# Redesigning a helical minibinder against PilI from Cellvibrionaceae

An arginine on a strand gives this site its character: a positive charge in a patch that is otherwise mostly nonpolar, with an aspartate and a tyrosine close by. A binder here has to cover greasy surface and also come to terms with that charge.

The target is the twitching motility protein PilI from Cellvibrionaceae, possibly one domain of it. PilI is a CheW-like adaptor in the chemosensory system that controls twitching motility. The binder is a 93-residue helical minibinder.

Target sequence: MSSNEGFQALLDLAAKTRTNSLPIPAEGDEAPRQSGIGFSLLGRRFIAPMGQIAEMLEIPPSTRLPGVQPWVIGLANVRGRLLPLFDMAVFFGGTSLGQRRQQRALVIDTDQLYSGLVVDQAYGMQHFTSDLYKEHVDDVPDAVAPFVKGGYVDASGVSWALFDMYAIANFSKFMNAASA

Starting binder sequence: SFDEELYEAVMEALEDLKEELTRENVERAMELVDRLAEENGFPEEDREVLRMIFEDLLEQGEYMSENRIEFSVNLLKRIVNALMEEAEEAEED

This is the structural model for those sequences.
């Protein structure tokens, strides 16, 4: 059983039994949203709220596109659907720090965006109690900061920045993925 | 000079897909893009990329939201424009 199939089964189970997603704090929101998908990018650990990631893939083969931005890796055929792949490290002005085999594509599948966001590593599901939430987090690259909505420090002292994947999906730059 | 009438017909056909995504409209746009590609000498590998996107619209388009259709159409337009710019630069050299 491949890791991608196991990861998808985990997401499906979480969706069926789900009362939890990591919260983006808002006034009056008392639901403990304490789970998310951990990943690394640009030397920093992030967590995406549970339910914002449709699936996680090993990087599939892709076809390069002419006339697109350098962060557009290409188009992959994933079970009959054409999935654009984006290099998120390059998108944010850096370079990937992970080996190719460690990289994963985090699939966003919303009305606004169907894409694979390639990250340096994926760590699977992470859990935090709400008392570990912090509104401000250190050591977030400036280019990434607009998409970060606070974070958590786990029991081992590791800091995880809460990354709002929907903010990326609504960012018009992805809607216009052609070269300048 | 390039054929401005064909180029405008291509862009109009692509834009029409945002309003009415039908097999007939997709196939019309594909034909016009293919003519533009042939007249301007687009590399075969780039023509294949364009065909991949059109085939995805044909196979998955009825399940796509308006925003995802718009994304695919805008991608086609940007690739065509990039290839047209490359063709024009090659002739000037």
């Amino acid at each position: 059983m491949s890791s991608n199939e196991g990861f998808q089964a985990l997401l499906d189970l979480a969706a069926k039994t789900r009362t939890n997603s990591l919260p983006i704090p808002a006034e009056g929101d008392e639901a403990p949203r304490q789970s998310g998908i951990g990943f690394s990018l640009l030397g920093r650990r992030f967590i995406a709220p549970m339910g914002q990631i449709a699936e996680m893939l090993e990087i599939p083969p892709s076809t390069r596109l002419p006339g697109v931005q350098p962060w557009v890796i290409g188009l992959a055929n994933v079970r009959g659907r054409l999935l654009p792949l984006f290099d998120m490290a390059v998108f944010f002005g850096g370079t990937s720090l992970g080996q190719r085999r460690q990289q994963r594509a985090l699939v966003i599948d919303t009305d606004q965006l169907y894409s694979g966001l390639v990250v340096d590593q994926a760590y699977g599901m992470q859990h935090f109690t709400s008392d570990l939430y912090k509104e401000h987090v250190d050591d977030v690259p400036d280019a990434v900061a607009p998409f970060v909505k606070g974070g958590y420090v786990d029991a081992s002292g590791v800091s995880w920045a809460l990354f709002d994947m929907y903010a990326i999906a609504n960012f018009s730059k992805f809607m216009n993925a052609a070269s300048a | 000079s390039f054929d401005e009438e064909l180029y405008e017909a291509v862009m109009e056909a692509l834009e029409d897909l945002k309003e009415e995504l039908t097999r007939e409209n997709v196939e019309r746009a594909m034909e016009l893009v293919d003519r533009l590609a042939e007249e301007n000498g687009f590399p075969e590998e780039d023509r294949e990329v364009l065909r991949m996107i059109f085939e995805d619209l044909l196979e998955q388009g009825e399940y796509m939201s308006e925003n995802r259709i718009e994304f695919s159409v805008n991608l086609l337009k940007r690739i065509v424009n990039a290839l047209m710019e490359e063709a024009e630069e090659a002739e000037e050299d």

The arginine is target Arg81. Around it lie target Leu75, Leu82, Pro84, Phe86 and Leu113 on strands, with Asp109 and Tyr114 nearby. Loops carrying target Thr63 to Val68 and Ala178 to Ser179 border the patch. The binder faces all this with helix 3, helix 4 and the loop between them.

No measured affinities stand behind this page; structures and outcomes alike are computed predictions.

## M52Q

This swap put glutamine in place of Met52 on binder helix 3. Computed binding went down sharply, and the working design stayed as it was. Met52 had rested against target Thr63 and Leu82. The mutant gave no reliable placement, so its new contacts cannot be read. A likely reason is polarity: an amide is a poorer partner for Leu82 than a thioether chain.

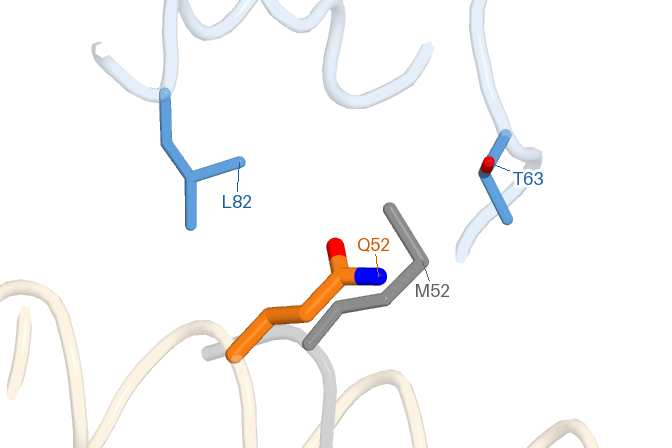
Close-up of M52Q, with the old side chain gray, the new one orange, and target Thr63 and Leu82 blue. Only one of the repeated predictions is pictured each time, with dashes for its possible hydrogen bonds; some don't hold up in repeat predictions, and the text doesn't count them.

## F71L

Here Phe71, on binder helix 4, became leucine. The mutant underperformed the working design in silico by a wide margin and was not carried forward. Phe71 had covered target Pro84, Phe174 and Met175. The model of the mutant was too uncertain to show what Leu71 touched. Leucine is still nonpolar, so the loss probably reflects its smaller size and missing aromatic ring.

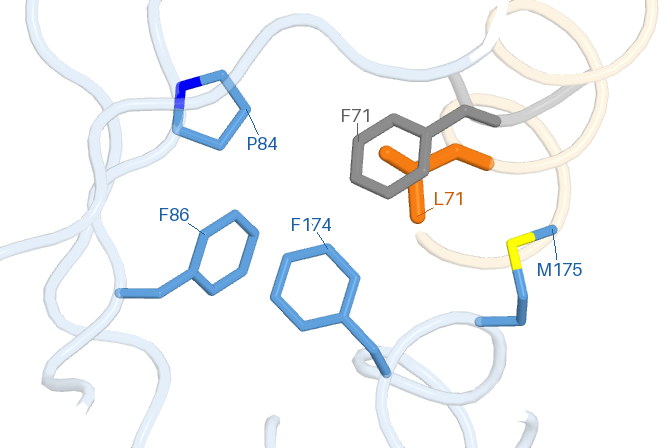
Close-up of F71L with target Pro84, Phe86, Phe174 and Met175.

## M52V, R68P, R78V, L83N

Four swaps arrived together, one on helix 3 and three on helix 4. Computed binding fell a long way, and the working design was kept. Before the change, Met52 met target Thr63 and Leu82, Arg68 paired with target Asp109 and lay on Tyr114, Arg78 lay along target Asn176 and Ala178, and Leu83 touched target Pro66. No dependable pose came back, so the damage cannot be assigned to any one swap. Replacing Leu83 with polar asparagine beside a proline may have contributed.

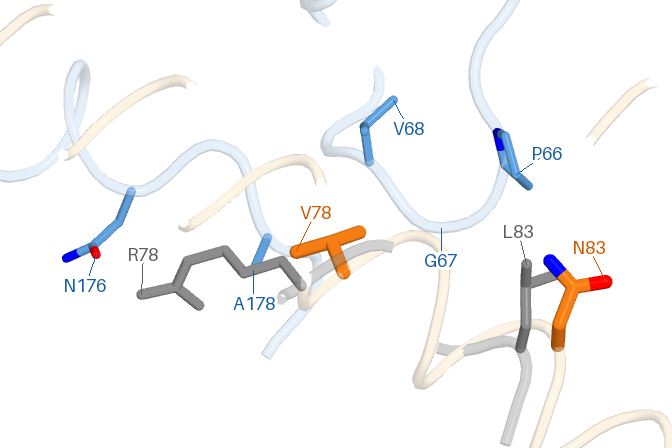
Close-up of R78V and L83N with target Pro66, Gly67, Val68, Asn176 and Ala178.

## R68E

This single swap reversed the charge at position 68 of helix 4. The mutant underperformed in silico, by a clear but not extreme amount, and the working design stood. Arg68 had made a salt bridge with target Asp109 and lain against target Tyr114, though it also sat close to the like charge of target Arg81. Glu68 gained a salt bridge with Arg81 but lost both earlier contacts. Binder Phe71 also let go of target Met175. Trading one charge pair for another apparently did not make up for the rest.

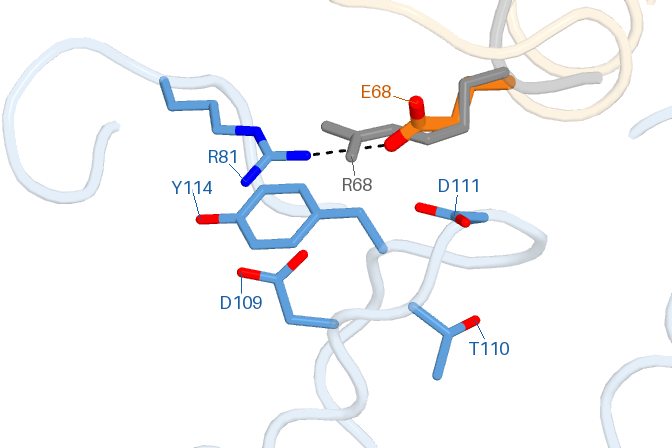
Close-up of R68E with target Arg81, Asp109, Thr110, Asp111 and Tyr114.

## D56P

Asp56 on binder helix 3 was changed to proline. Computed binding went down plainly, and the swap was dropped. The aspartate side chain had hydrogen-bonded to the backbone of target Leu82 while also touching that residue. Pro56 kept the touch but not the hydrogen bond, since its side chain has no polar group to offer. That loss is the likeliest reason, although Phe71 again lost target Met175.

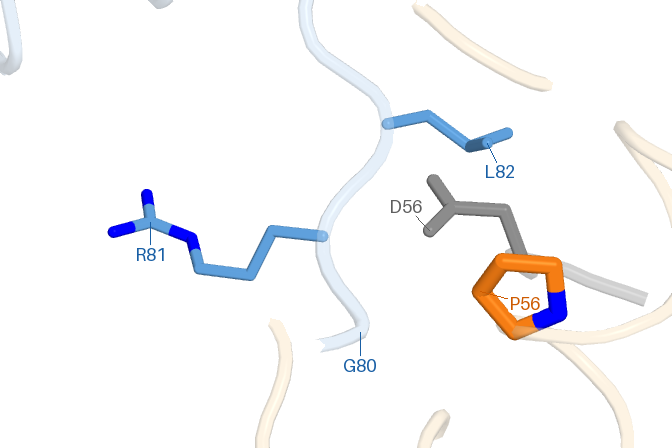
Close-up of D56P with target Gly80, Arg81 and Leu82.

## M52Y

Position 52 was now tried with tyrosine. Computed binding dropped heavily, and Met52 remained in the working design. The methionine's contacts with target Thr63 and Leu82 were the ones at stake, and the predicted complex was too unsure to show what replaced them. Tyrosine is bulkier and more rigid than methionine, so it may simply have been too large for the space.

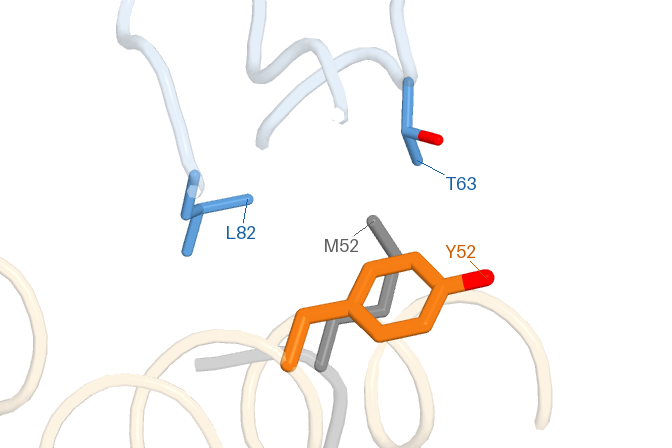
Close-up of M52Y with target Thr63 and Leu82.

## D56Y, R68D, F71N, L83K

This mutant combined one swap on helix 3 with three on helix 4. In silico it fell far short of the working design, which went forward unchanged. At risk were Asp56's hydrogen bond to the backbone of target Leu82, Arg68's salt bridge with target Asp109, Phe71's cover over target Pro84, Phe174 and Met175, and Leu83's contact with target Pro66. No trustworthy arrangement emerged, and the separate shares are unknown. Polar or charged groups in place of Phe71 and Leu83 would be expected to suit nonpolar neighbors badly.

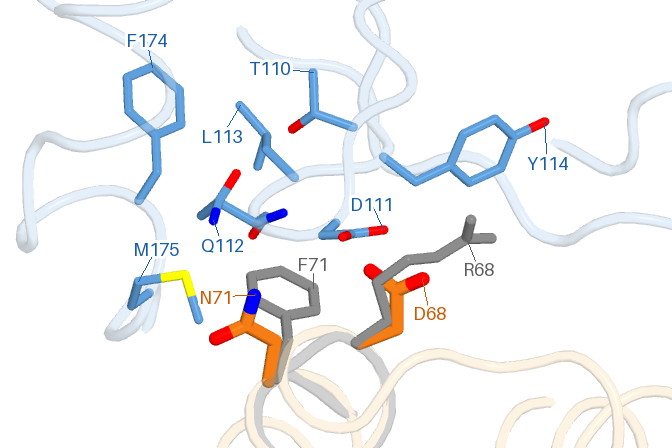
Close-up of R68D and F71N, laid onto the earlier design's pose, with target Thr110, Asp111, Gln112, Leu113, Tyr114, Phe174 and Met175.

## N67S

Asn67, near the start of helix 4, became serine. Computed binding hardly moved, and the working design kept its asparagine. Asn67 had only light contact with target Asp111, Gln112 and Met175. Ser67 kept faint touches to Gln112 and Met175, while neighboring binder Ser65 settled against Asp111. One small polar side chain replaced another where little contact was at stake, which fits the flat result.

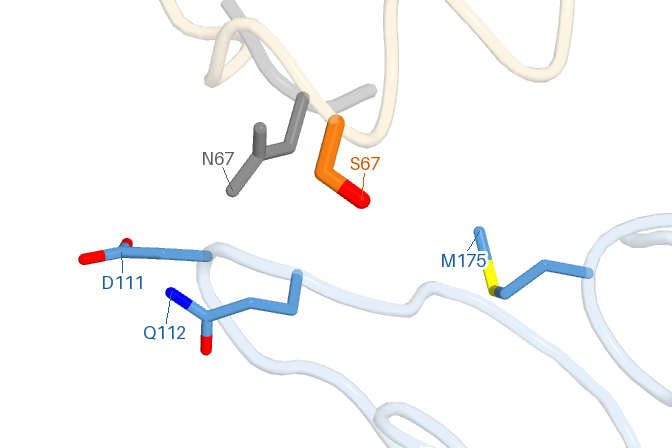
Close-up of N67S with target Asp111, Gln112 and Met175.

## V49L, F71L, L75A, R78K

One swap on helix 3 and three on helix 4 were made at once. Computed binding went down steeply, and none was kept. Val49 had only grazed target Thr63 to Pro66, but Phe71 covered target Pro84, Phe174 and Met175, binder Leu75 met target Leu65, and Arg78 lay along target Asn176 and Ala178. The new contacts could not be modelled with confidence. F71L had already brought a large drop by itself, so it may account for much of this one; the others remain unresolved.

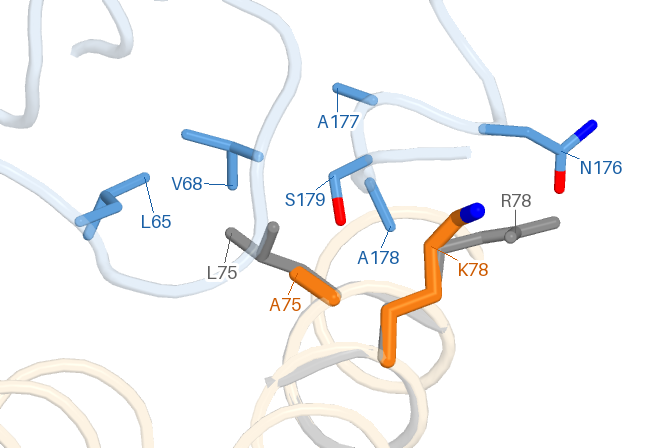
Close-up of R78K and L75A, laid onto the earlier design's pose, with target Leu65, Val68, Asn176, Ala177, Ala178 and Ser179.

## S72F

Ser72 on helix 4, next door to Phe71, was swapped for phenylalanine. Computed binding went up clearly, and S72F joined the working design. The serine had made no lasting contact with the target. Phe72 reached target Pro84, and binder Ser65 also came to rest on target Asp111. A large aromatic side chain probably gained by covering nonpolar surface that serine had left open.

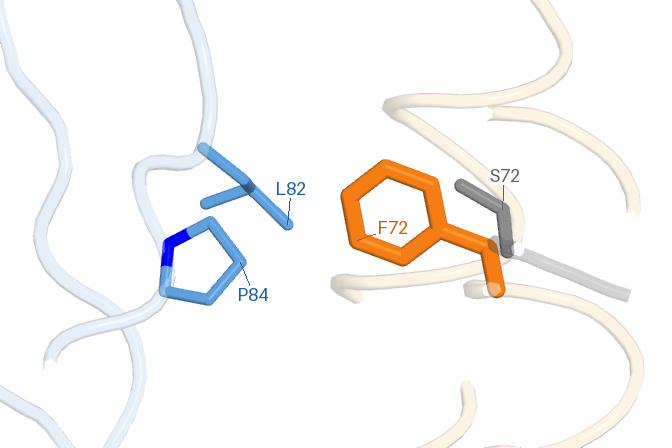
Close-up of S72F with target Leu82 and Pro84.

## R68Q

With Phe72 in place, Arg68 was exchanged for glutamine. The mutant outperformed the working design in silico and replaced it. Arg68 had been lying against target Tyr114 with its charge close to that of target Arg81. Gln68 kept the tyrosine contact, and its side chain gained a hydrogen bond to the backbone of target Thr110. Removing a positive charge from beside Arg81 is a plausible part of the benefit.

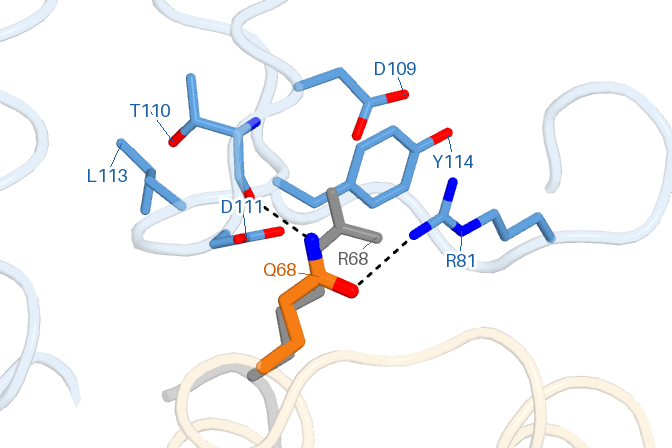
Close-up of R68Q with target Arg81, Asp109, Thr110, Asp111, Leu113 and Tyr114.

## N74Q

Asn74 on helix 4 was lengthened to glutamine. Computed binding stayed level, so the working design did not change. Asn74 had brushed target Ala178; Gln74 brushed Ala178 and also Ser179. The two side chains carry the same amide, and neither made more than weak contact, so a neutral outcome is unsurprising.

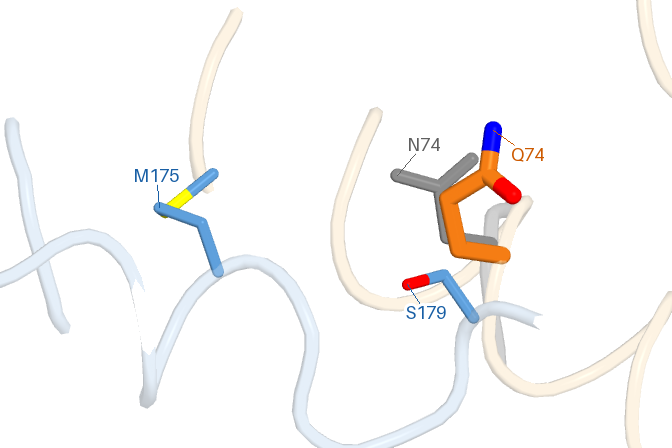
Close-up of N74Q with target Met175 and Ser179.

## F2E, E39L, R78T, E89A

This mutant carried swaps on helix 1, helix 2 and, twice, helix 4. Computed binding went up, and all four swaps entered the working design. Only position 78 met the target. Arg78 had hydrogen-bonded to the backbone of target Gly67 and lain against Gly67, Ala178 and Ala180; Thr78 kept only Ala178. Positions 2, 39 and 89 made no lasting target contact before or after. The contacts therefore do not explain the gain, and no single swap can be given the credit.

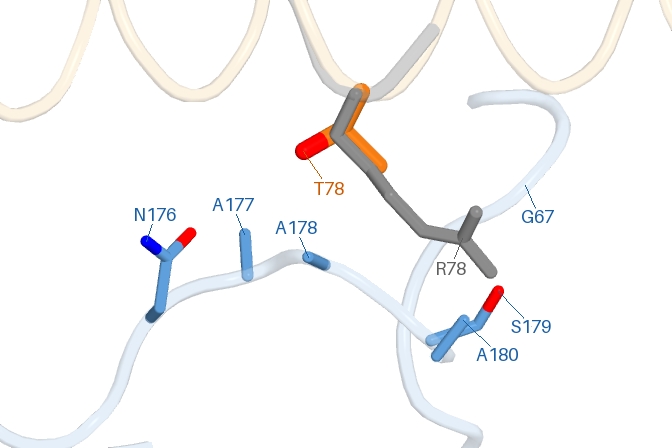
Close-up of R78T with target Gly67, Asn176, Ala177, Ala178, Ser179 and Ala180.

## D46A, I53K, E70Y, I79N

Two swaps on helix 3 and two on helix 4 were combined here. The mutant did far worse in silico, and the working design held. Ile53 had sat on target Leu75 and Ile79 on target Pro66, while Asp46 only skimmed Pro66 and Glu70 had no lasting contact. The prediction gave no firm picture of the new interface. Putting a charge at 53 and an amide at 79, both against nonpolar residues, is a reasonable suspect, though neither was tested alone.

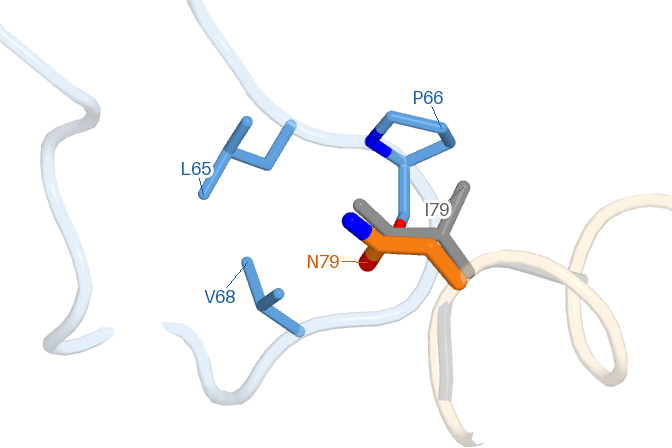
Close-up of I79N, laid onto the earlier design's pose, with target Leu65, Pro66 and Val68.

## M52N, D56M, Q60N, Q68M

Three helix 3 swaps came with one on helix 4. Computed binding dropped by a large amount, and the working design was retained. This time the contacts were readable. Asn52 only grazed target Leu82, where Met52 had held Thr63, Leu75 and Leu82. Met56 and Met68 lost the hydrogen bonds to the backbones of Leu82 and Thr110, and Asn60 gave up target Arg81 for a faint touch on Gly80. New contacts, including Phe72 with target Leu75 and Met68 with target Leu113, evidently did not compensate. The shares of the four swaps stay unknown.

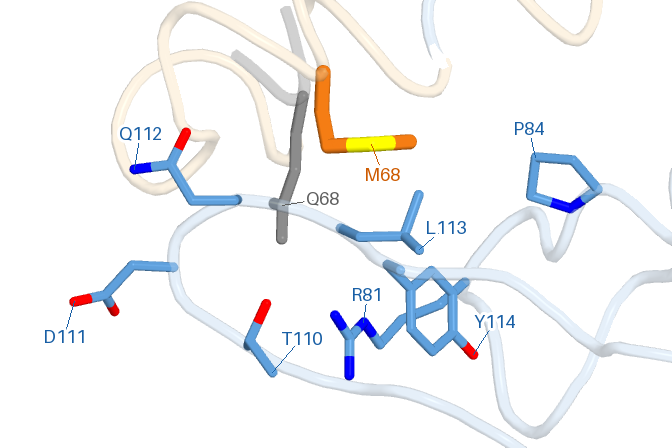
Close-up of Q68M with target Arg81, Pro84, Thr110, Asp111, Gln112, Leu113 and Tyr114.

## F71H

Phe71 was replaced by histidine. Computed binding sank heavily, and phenylalanine stayed. Phe71 had covered target Pro84 and Phe86; His71 lay instead against target Ser172 and Met175, and binder Leu75 lost target Leu75. Histidine keeps an aromatic ring but is more polar, which probably suits this nonpolar patch less well.

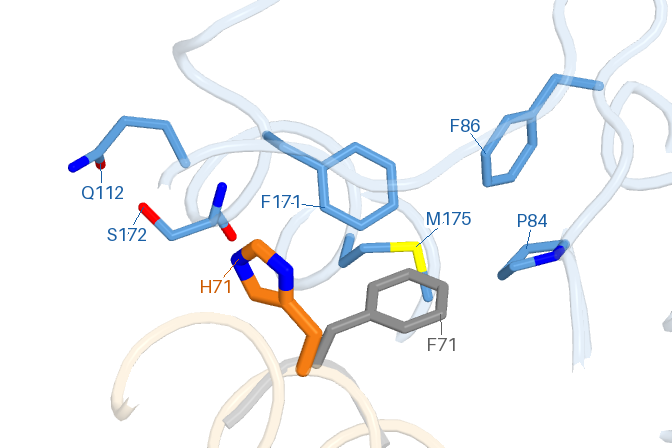
Close-up of F71H with target Pro84, Phe86, Gln112, Phe171, Ser172 and Met175.

## Q68H

Gln68 was changed to histidine. The mutant matched the working design in silico, so glutamine was kept. His68 retained the side-chain hydrogen bond to the backbone of target Thr110 and the contact with target Tyr114, adding target Leu113. With the main contacts preserved, the level result makes sense.

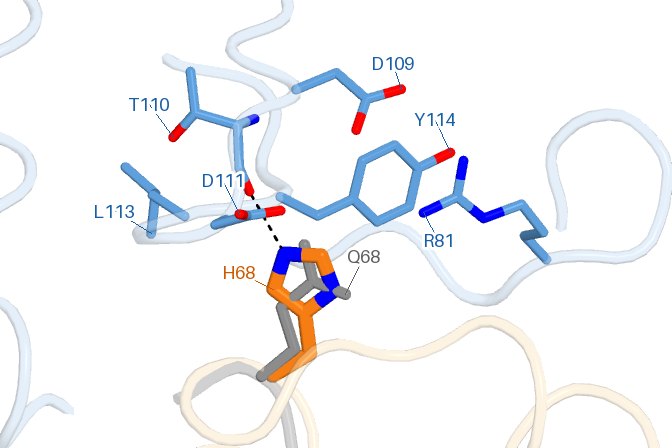
Close-up of Q68H with target Arg81, Asp109, Thr110, Asp111, Leu113 and Tyr114.

## The final design

The overall best was the design carrying S72F, R68Q, F2E, E39L, R78T and E89A. Its computed binding was far above that of the start.

Final binder sequence: SEDEELYEAVMEALEDLKEELTRENVERAMELVDRLAELNGFPEEDREVLRMIFEDLLEQGEYMSENQIEFFVNLLKTIVNALMEEAEAAEED

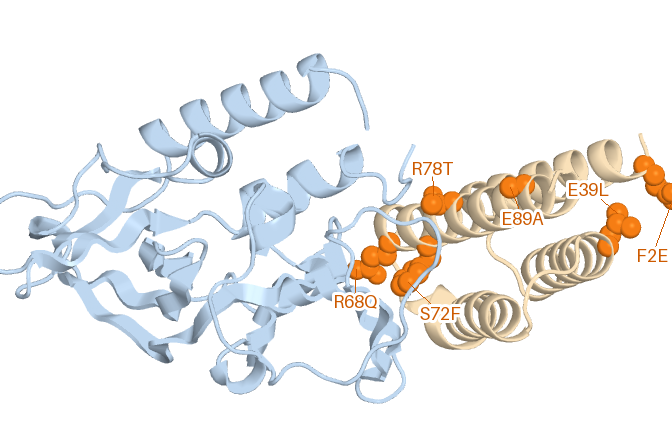
The whole final complex, with the target pale blue, the binder pale orange, and the side chains that differ from the start as orange spheres.

## What this target wants from a binder

The predictions favor a nonpolar core with a few well-placed polar groups. Position 52 wants methionine, over target Thr63, Leu75 and Leu82: glutamine and tyrosine each failed alone in silico, and valine and asparagine appeared only in losing groups. Position 71 wants phenylalanine, since neither leucine nor histidine could stand in for it. Phenylalanine at 72 extends that cover over target Leu82 and Pro84.

Near target Arg81, the predictions favor a neutral polar side chain at 68 that reaches the Thr110 backbone and keeps Tyr114; glutamine and histidine did equally well. Glutamate did worse than arginine there, so matching Arg81 with an opposite charge is not enough. Aspartate at 56 is favored for its hydrogen bond to the Leu82 backbone.

Other advice is less certain. Nonpolar side chains at 53, 75, 79 and 83 fit target Leu75, Leu65 and Pro66, but their replacements were tested only in groups. Threonine at 78 came with three other swaps, so its own value is unknown. Positions 67 and 74 tolerated small polar changes. Above all, the predictions advise against polar or undersized side chains at 52 and 71.